Editing a minibinder against the Nedd8-like protein RUB3

The target, a putative Nedd8-like protein called RUB3: MSMITVKVKTLTGKEVEVSIEATETVARIKEQVEAAEGIPPPQQTLIYGGRQLADDMTAEMCDLRHGSELHLVLALRGGLL

The starting binder, 76 residues long: SKEFEKKAKEAARKAIAFHKDGLISDEEFANEIALLIFEAIQAGDKELIKELFKELERNGVSPKIMKVLIDFAEEQ

The binder sets its second and fourth helices against a hydrophobic patch formed by target Leu11, Ile47 and Val73. Around this patch lie the target's His71, its Gly50–Gln52 loop and its leucine-rich tail, from Leu74 to Leu81. All structures and outcomes here are computed predictions, not laboratory measurements. Each trial edits the best binder so far, called the parent.

1. Q: Binder Ala34 and Val68 both rest against target Leu11. What does A34I/V68M do? A: Predicted binding is reduced, and no reliable pose emerges. The larger side chains may crowd that leucine, though neither edit can be blamed alone.

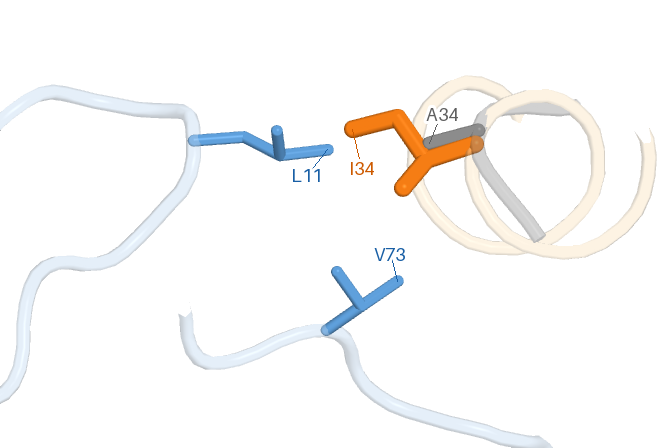
A34I overlaid on the parent's pose near target Leu11 and Val73, with the old side chain gray, the new one orange and target residues blue. Only one of the repeated predictions is pictured each time, with dashes for its possible hydrogen bonds; the description keeps to bonds found in a majority of the models.

2. Q: Binder Leu35 contacts target Thr45, Val73 and Ala75, while binder Gln42 hydrogen-bonds to the backbone of target Gly50. How does L35M/Q42N fare? A: It is predicted to be neutral, and the parent stays. The binder sits differently, with its Met35 grazing target Leu74 and its Asn42 lacking a steady partner, so the shorter amide does not simply replace glutamine.

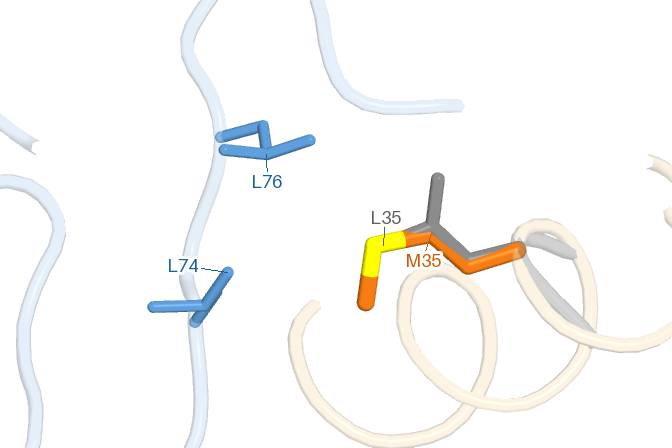
L35M near target Leu74 and Leu76, with the parent overlaid on the new pose.

3. Q: Binder Phe38 covers target Ile47 and Gly50–Gln52, and binder Phe72 meets target Leu11, Ile47, His71 and Val73. What follows from F38M/F72T? A: Predicted binding is unchanged, and the pair is dropped. In a different pose, binder Met38 has no lasting contact and Thr72 meets target Leu80. The rearrangement may hide the cost of removing both rings.

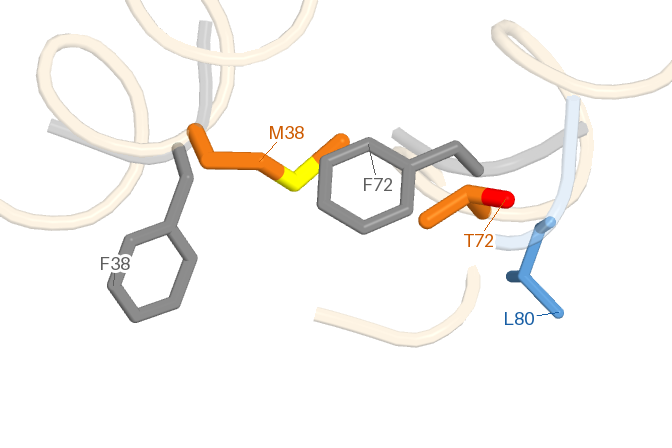
F38M/F72T and target Leu80, with the parent overlaid on the new pose.

4. Q: Binder Phe72 lies on the hydrophobic patch, and Glu75 touches and hydrogen-bonds to target His71. What about F72N/E75K? A: The pair is predicted to be neutral and is not kept. Binder Asn72 brushes target Leu81, and binder Lys75 finds no steady partner. Because the pose differs, this says little about whether the original patch accepts polar residues.

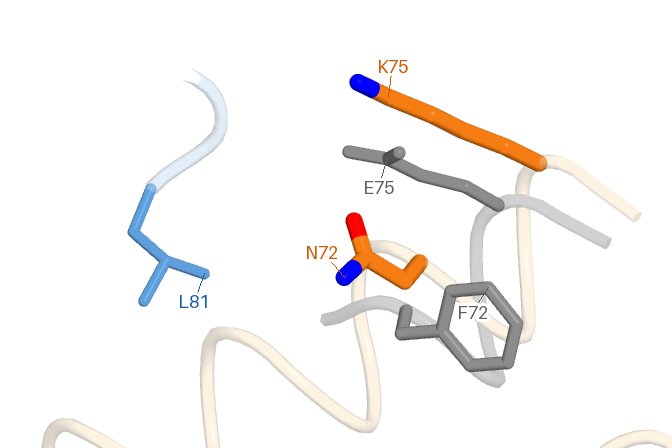
F72N/E75K and target Leu81, with the parent overlaid on the new pose.

5. Q: Binder Asn31 touches target Leu11, Val73 and Leu74, hydrogen-bonding to the backbone of the last, and binder Ala34 also meets target Leu11. What does N31A/A34V do? A: Predicted affinity falls, and the binder cannot be placed reliably. Alanine cannot supply the amide's hydrogen bond, a plausible cause that this pair does not isolate.

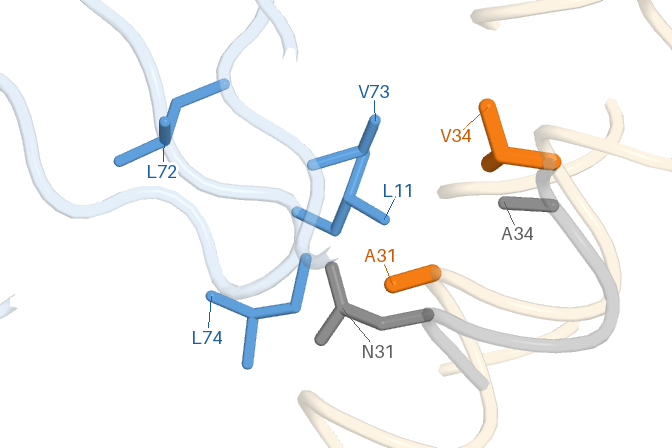
N31A/A34V with target Leu11, Leu72, Val73 and Leu74.

6. Q: Binder Phe38 lies against target Ile47 and Gly50–Gln52. How does F38W compare? A: It ranks worse, with no dependable pose. Tryptophan is still aromatic, but its double ring is probably too bulky for the space beside this loop.

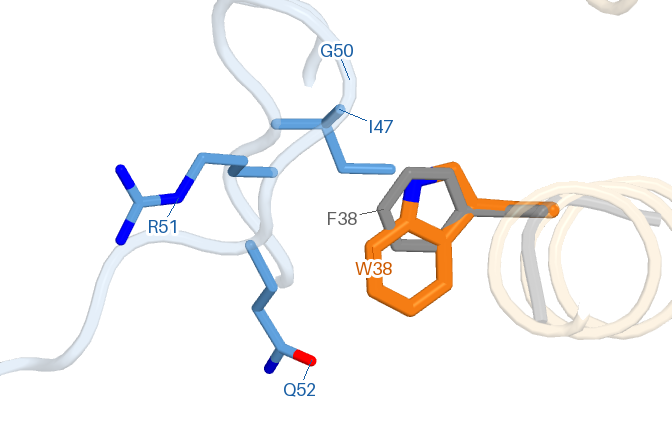
F38W with target Ile47, Gly50, Arg51 and Gln52.

7. Q: The binder's last residue, Gln76, lightly brushes target Ile47, Gly50 and His71. What comes of Q76T? A: Predicted binding is unchanged, so glutamine stays. Threonine just reaches target Gly50, and such faint contacts probably contribute little in this parent.

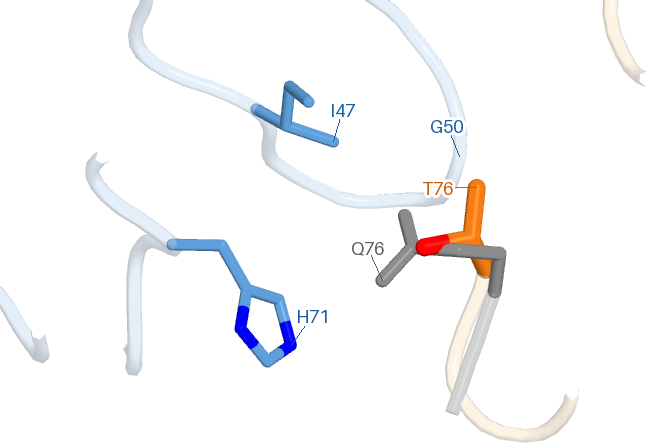
Q76T with target Ile47, Gly50 and His71.

8. Q: Binder Ala34 touches target Leu11, and binder Glu75 hydrogen-bonds to target His71. What is the effect of A34V/E75Y? A: It is predicted to be neutral and is set aside. The valine reaches target Leu11 and Val73, while the tyrosine leans on target His71 without a hydrogen bond. Binder Asn31 and Phe72 both lose target Leu11, and Phe72 also loses target His71, so gains and losses may cancel.

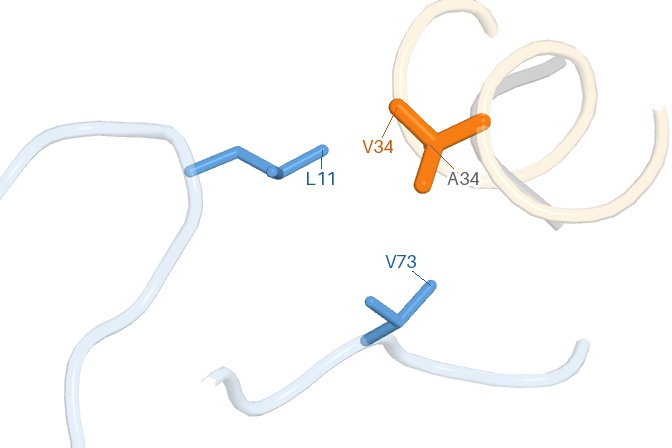
A34V with target Leu11 and Val73.

9. Q: Binder Ile24 sits in a loop and makes no consistent target contact. Does I24V matter? A: Predicted binding is unchanged, and the parent remains. Valine has no regular partner either, so trimming one carbon presumably leaves the interface alone.

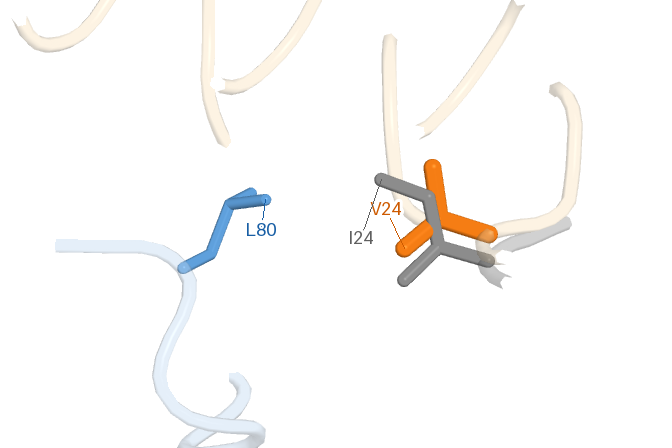
I24V with target Leu80.

10. Q: Binder Phe18, in the first helix, rests on target Leu80. How does F18I fare? A: It is predicted to be neutral and is not adopted. Isoleucine only skims target Leu80 and Leu81, suggesting that close packing on the tip of the tail adds little.

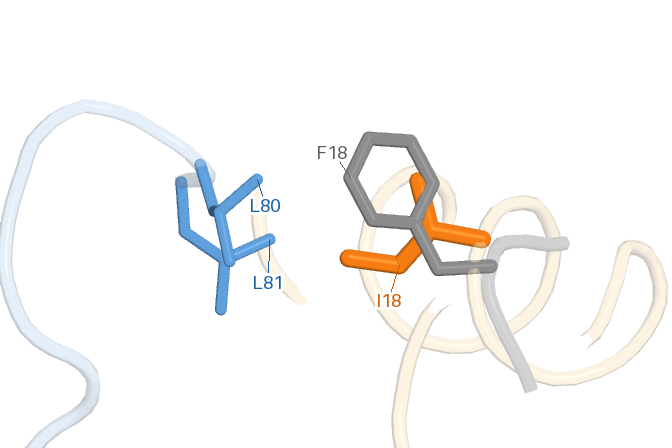
F18I with target Leu80 and Leu81.

11. Q: Binder Glu32 hydrogen-bonds to the backbone of target Leu76 and touches target Leu80. What does E32H do? A: It is predicted to be deleterious, leaving the pose uncertain. A flexible, acidic side chain may suit the tail's exposed backbone better than a stiff, largely uncharged ring.

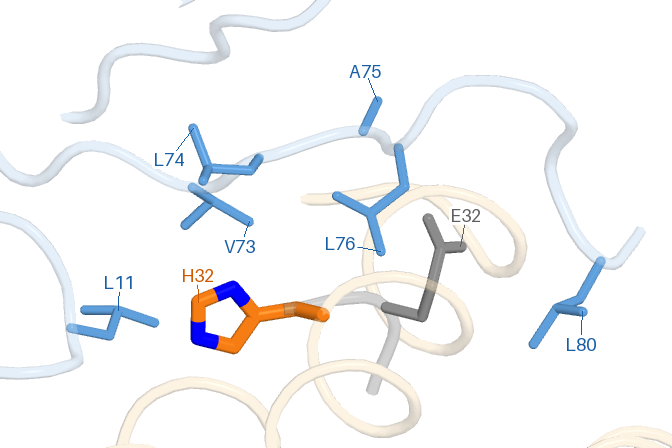
E32H with target Leu11, Val73, Leu74, Ala75, Leu76 and Leu80.

12. Q: Binder Asn31 and Glu32 hydrogen-bond to the target backbone at Leu74 and Leu76, respectively. What happens with N31I/E32L? A: Predicted binding is reduced, and no trustworthy pose is found. Despite its leucines, the tail may need polar partners for its backbone, although the two edits are not separated here.

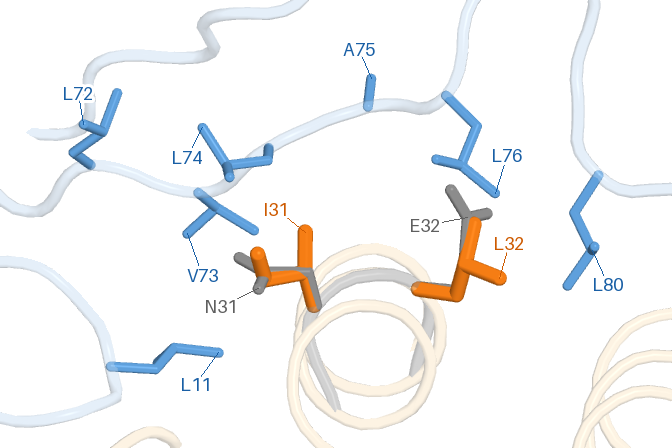
N31I/E32L overlaid on the parent's pose, with target Leu11, Leu72–Leu76 and Leu80.

13. Q: Binder Glu75, in the fourth helix, lies against target His71 and hydrogen-bonds to it. How does E75S compare? A: Predicted binding is improved, and this design becomes the parent. Serine only grazes the histidine, so the hydrogen bond appears dispensable. The contacts do not explain the gain.

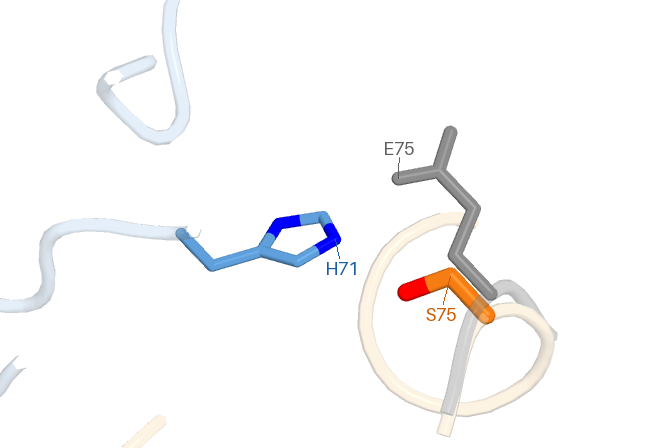
E75S with target His71.

14. Q: Binder Ala34 faces target Leu11 from the second helix. What follows from A34W? A: Predicted affinity falls sharply, and the binder has no reliable placement. Space is probably tight here: valine is tolerated in one pairing, but an indole ring needs much more room.

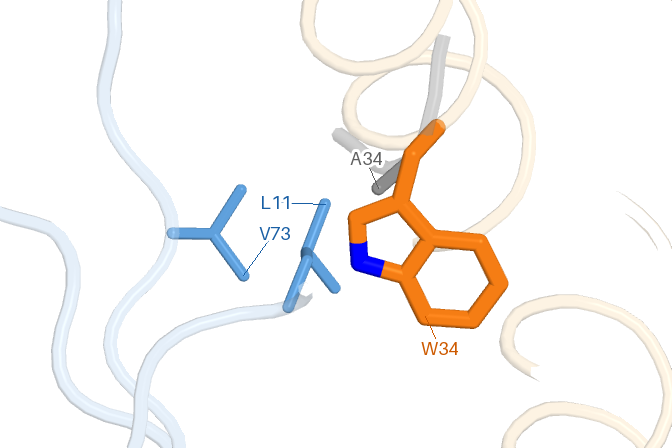
A34W overlaid on the parent's pose, with target Leu11 and Val73.

15. Q: Binder Phe38 contacts target Ile47, Gly50, Arg51 and Gln52. What does F38I do? A: It is predicted to be beneficial and joins E75S in the parent. Isoleucine keeps all those partners except Arg51. Binder Ala34 gains target Val73, binder Gln42 gains target Arg51, and binder Gln76 hydrogen-bonds to the backbone of target Gly50, while binder Asn31 loses target Leu11. A compact, branched hydrophobic residue may let its neighbors settle closer.

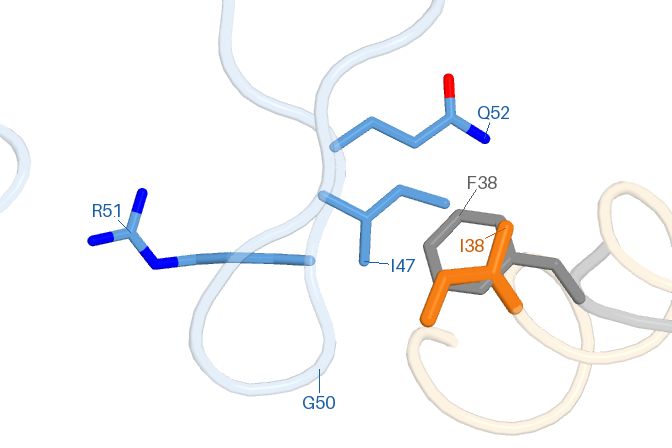
F38I with target Ile47, Gly50, Arg51 and Gln52.

16. Q: Binder Glu32 now touches target Leu76 and Leu80 and still hydrogen-bonds to the Leu76 backbone. What about E32L alone? A: It ranks far worse, with no dependable pose. Together with the histidine result, this suggests that glutamate's charge or flexibility matters more than a hydrophobic match to the tail.

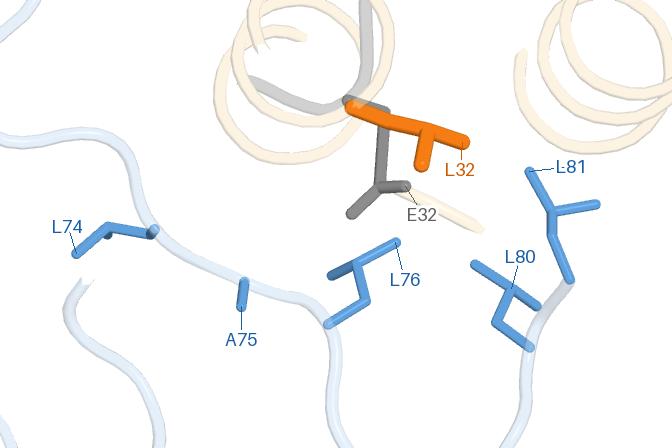
E32L with target Leu74, Ala75, Leu76, Leu80 and Leu81.

17. Q: Binder Phe18 lies against target Leu80 and Leu81 in this parent. What is the effect of F18K? A: Predicted binding is unchanged, and phenylalanine stays. Lysine makes no lasting contact. Binder Gln42 gains a hydrogen bond to target Gln52 while binder Glu32 loses its bond to target Leu76, perhaps an even trade.

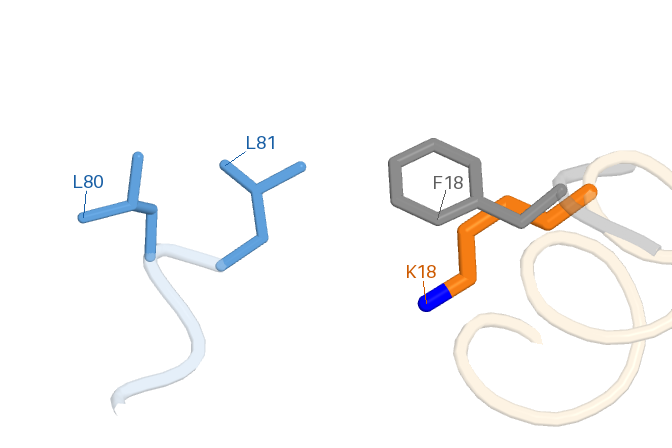
F18K with target Leu80 and Leu81.

18. Q: Binder Ile41, in the second helix, makes only glancing contact with target Gly50. How does I41N fare? A: It is predicted to be strongly deleterious. Asparagine has no steady partner and the pose shifts. Binder Gln42 loses target Arg51, and binder Gln76 loses both its packing and its hydrogen bond with target Gly50. The isoleucine may support the helix packing that positions these residues.

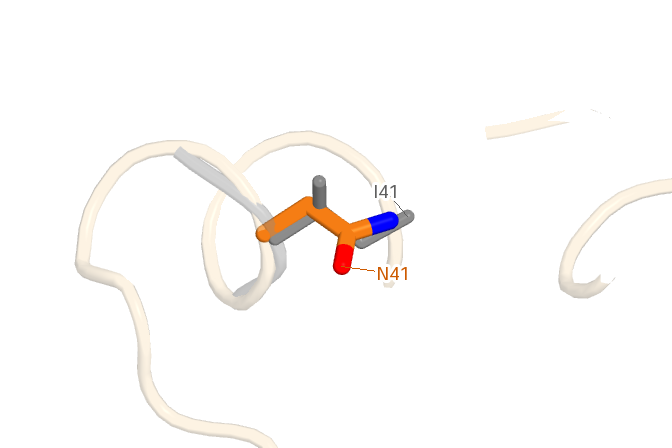
I41N, with the parent overlaid on the new pose and no target residue near enough to draw.

19. Q: Binder Ala30 just reaches target Leu11, and binder Gln42 rests on target Arg51. What does A30L/Q42E do? A: Predicted affinity rises greatly, and both edits are kept. The leucine packs against target Leu11, while the glutamate contacts target Arg51 and Gln52, hydrogen-bonding to the latter's backbone and side chain. Binder Glu32 loses its bond to target Leu76, and binder Ala34 and Phe72 lose target Val73. Added hydrophobic burial and a negative charge beside arginine may both help, but neither edit is tested alone.

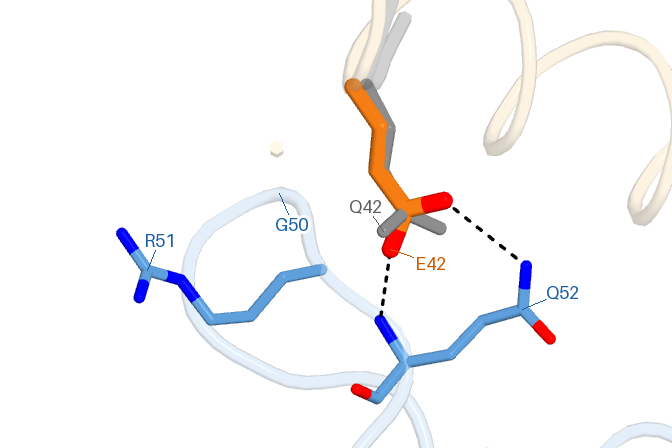
Q42E with target Gly50, Arg51 and Gln52.

The best design carries A30L/F38I/Q42E/E75S, ranks far better than the start and has a confidently predicted interface. Its sequence: SKEFEKKAKEAARKAIAFHKDGLISDEEFLNEIALLIIEAIEAGDKELIKELFKELERNGVSPKIMKVLIDFAESQ

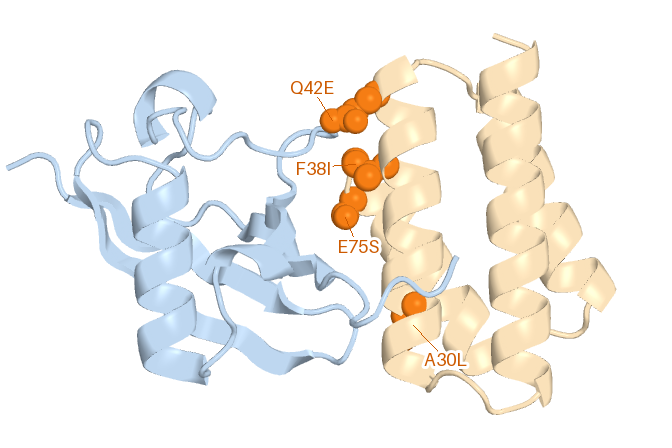
The final complex, with the target pale blue, the binder pale orange and side chains that differ from the start as orange spheres.

The predictions favor hydrophobic side chains of fitting size over the target's central patch. Binder Leu30, Val68 and Phe72 cover target Leu11, and binder Ile38 and Phe72 cover target Ile47. Isoleucine is the best residue tried at binder position 38, and binder Ile41 is worth keeping despite its modest direct contact.

Around that patch, they favor polar binder residues: Asn31 for the backbone of target Leu74, Glu42 for target Arg51 and Gln52, and Glu32 beside the tail, even though its hydrogen bond does not persist. Serine is preferred to glutamate at binder position 75, while the neighboring Gln76 ends up hydrogen-bonded to target Gly50 and His71. Binder positions 18 and 24 tolerate the edits tried. The predictions argue against tryptophan at 34 or 38, histidine or leucine at 32 and asparagine at 41, and, on the weaker evidence of paired edits, against replacing Asn31 with a nonpolar residue.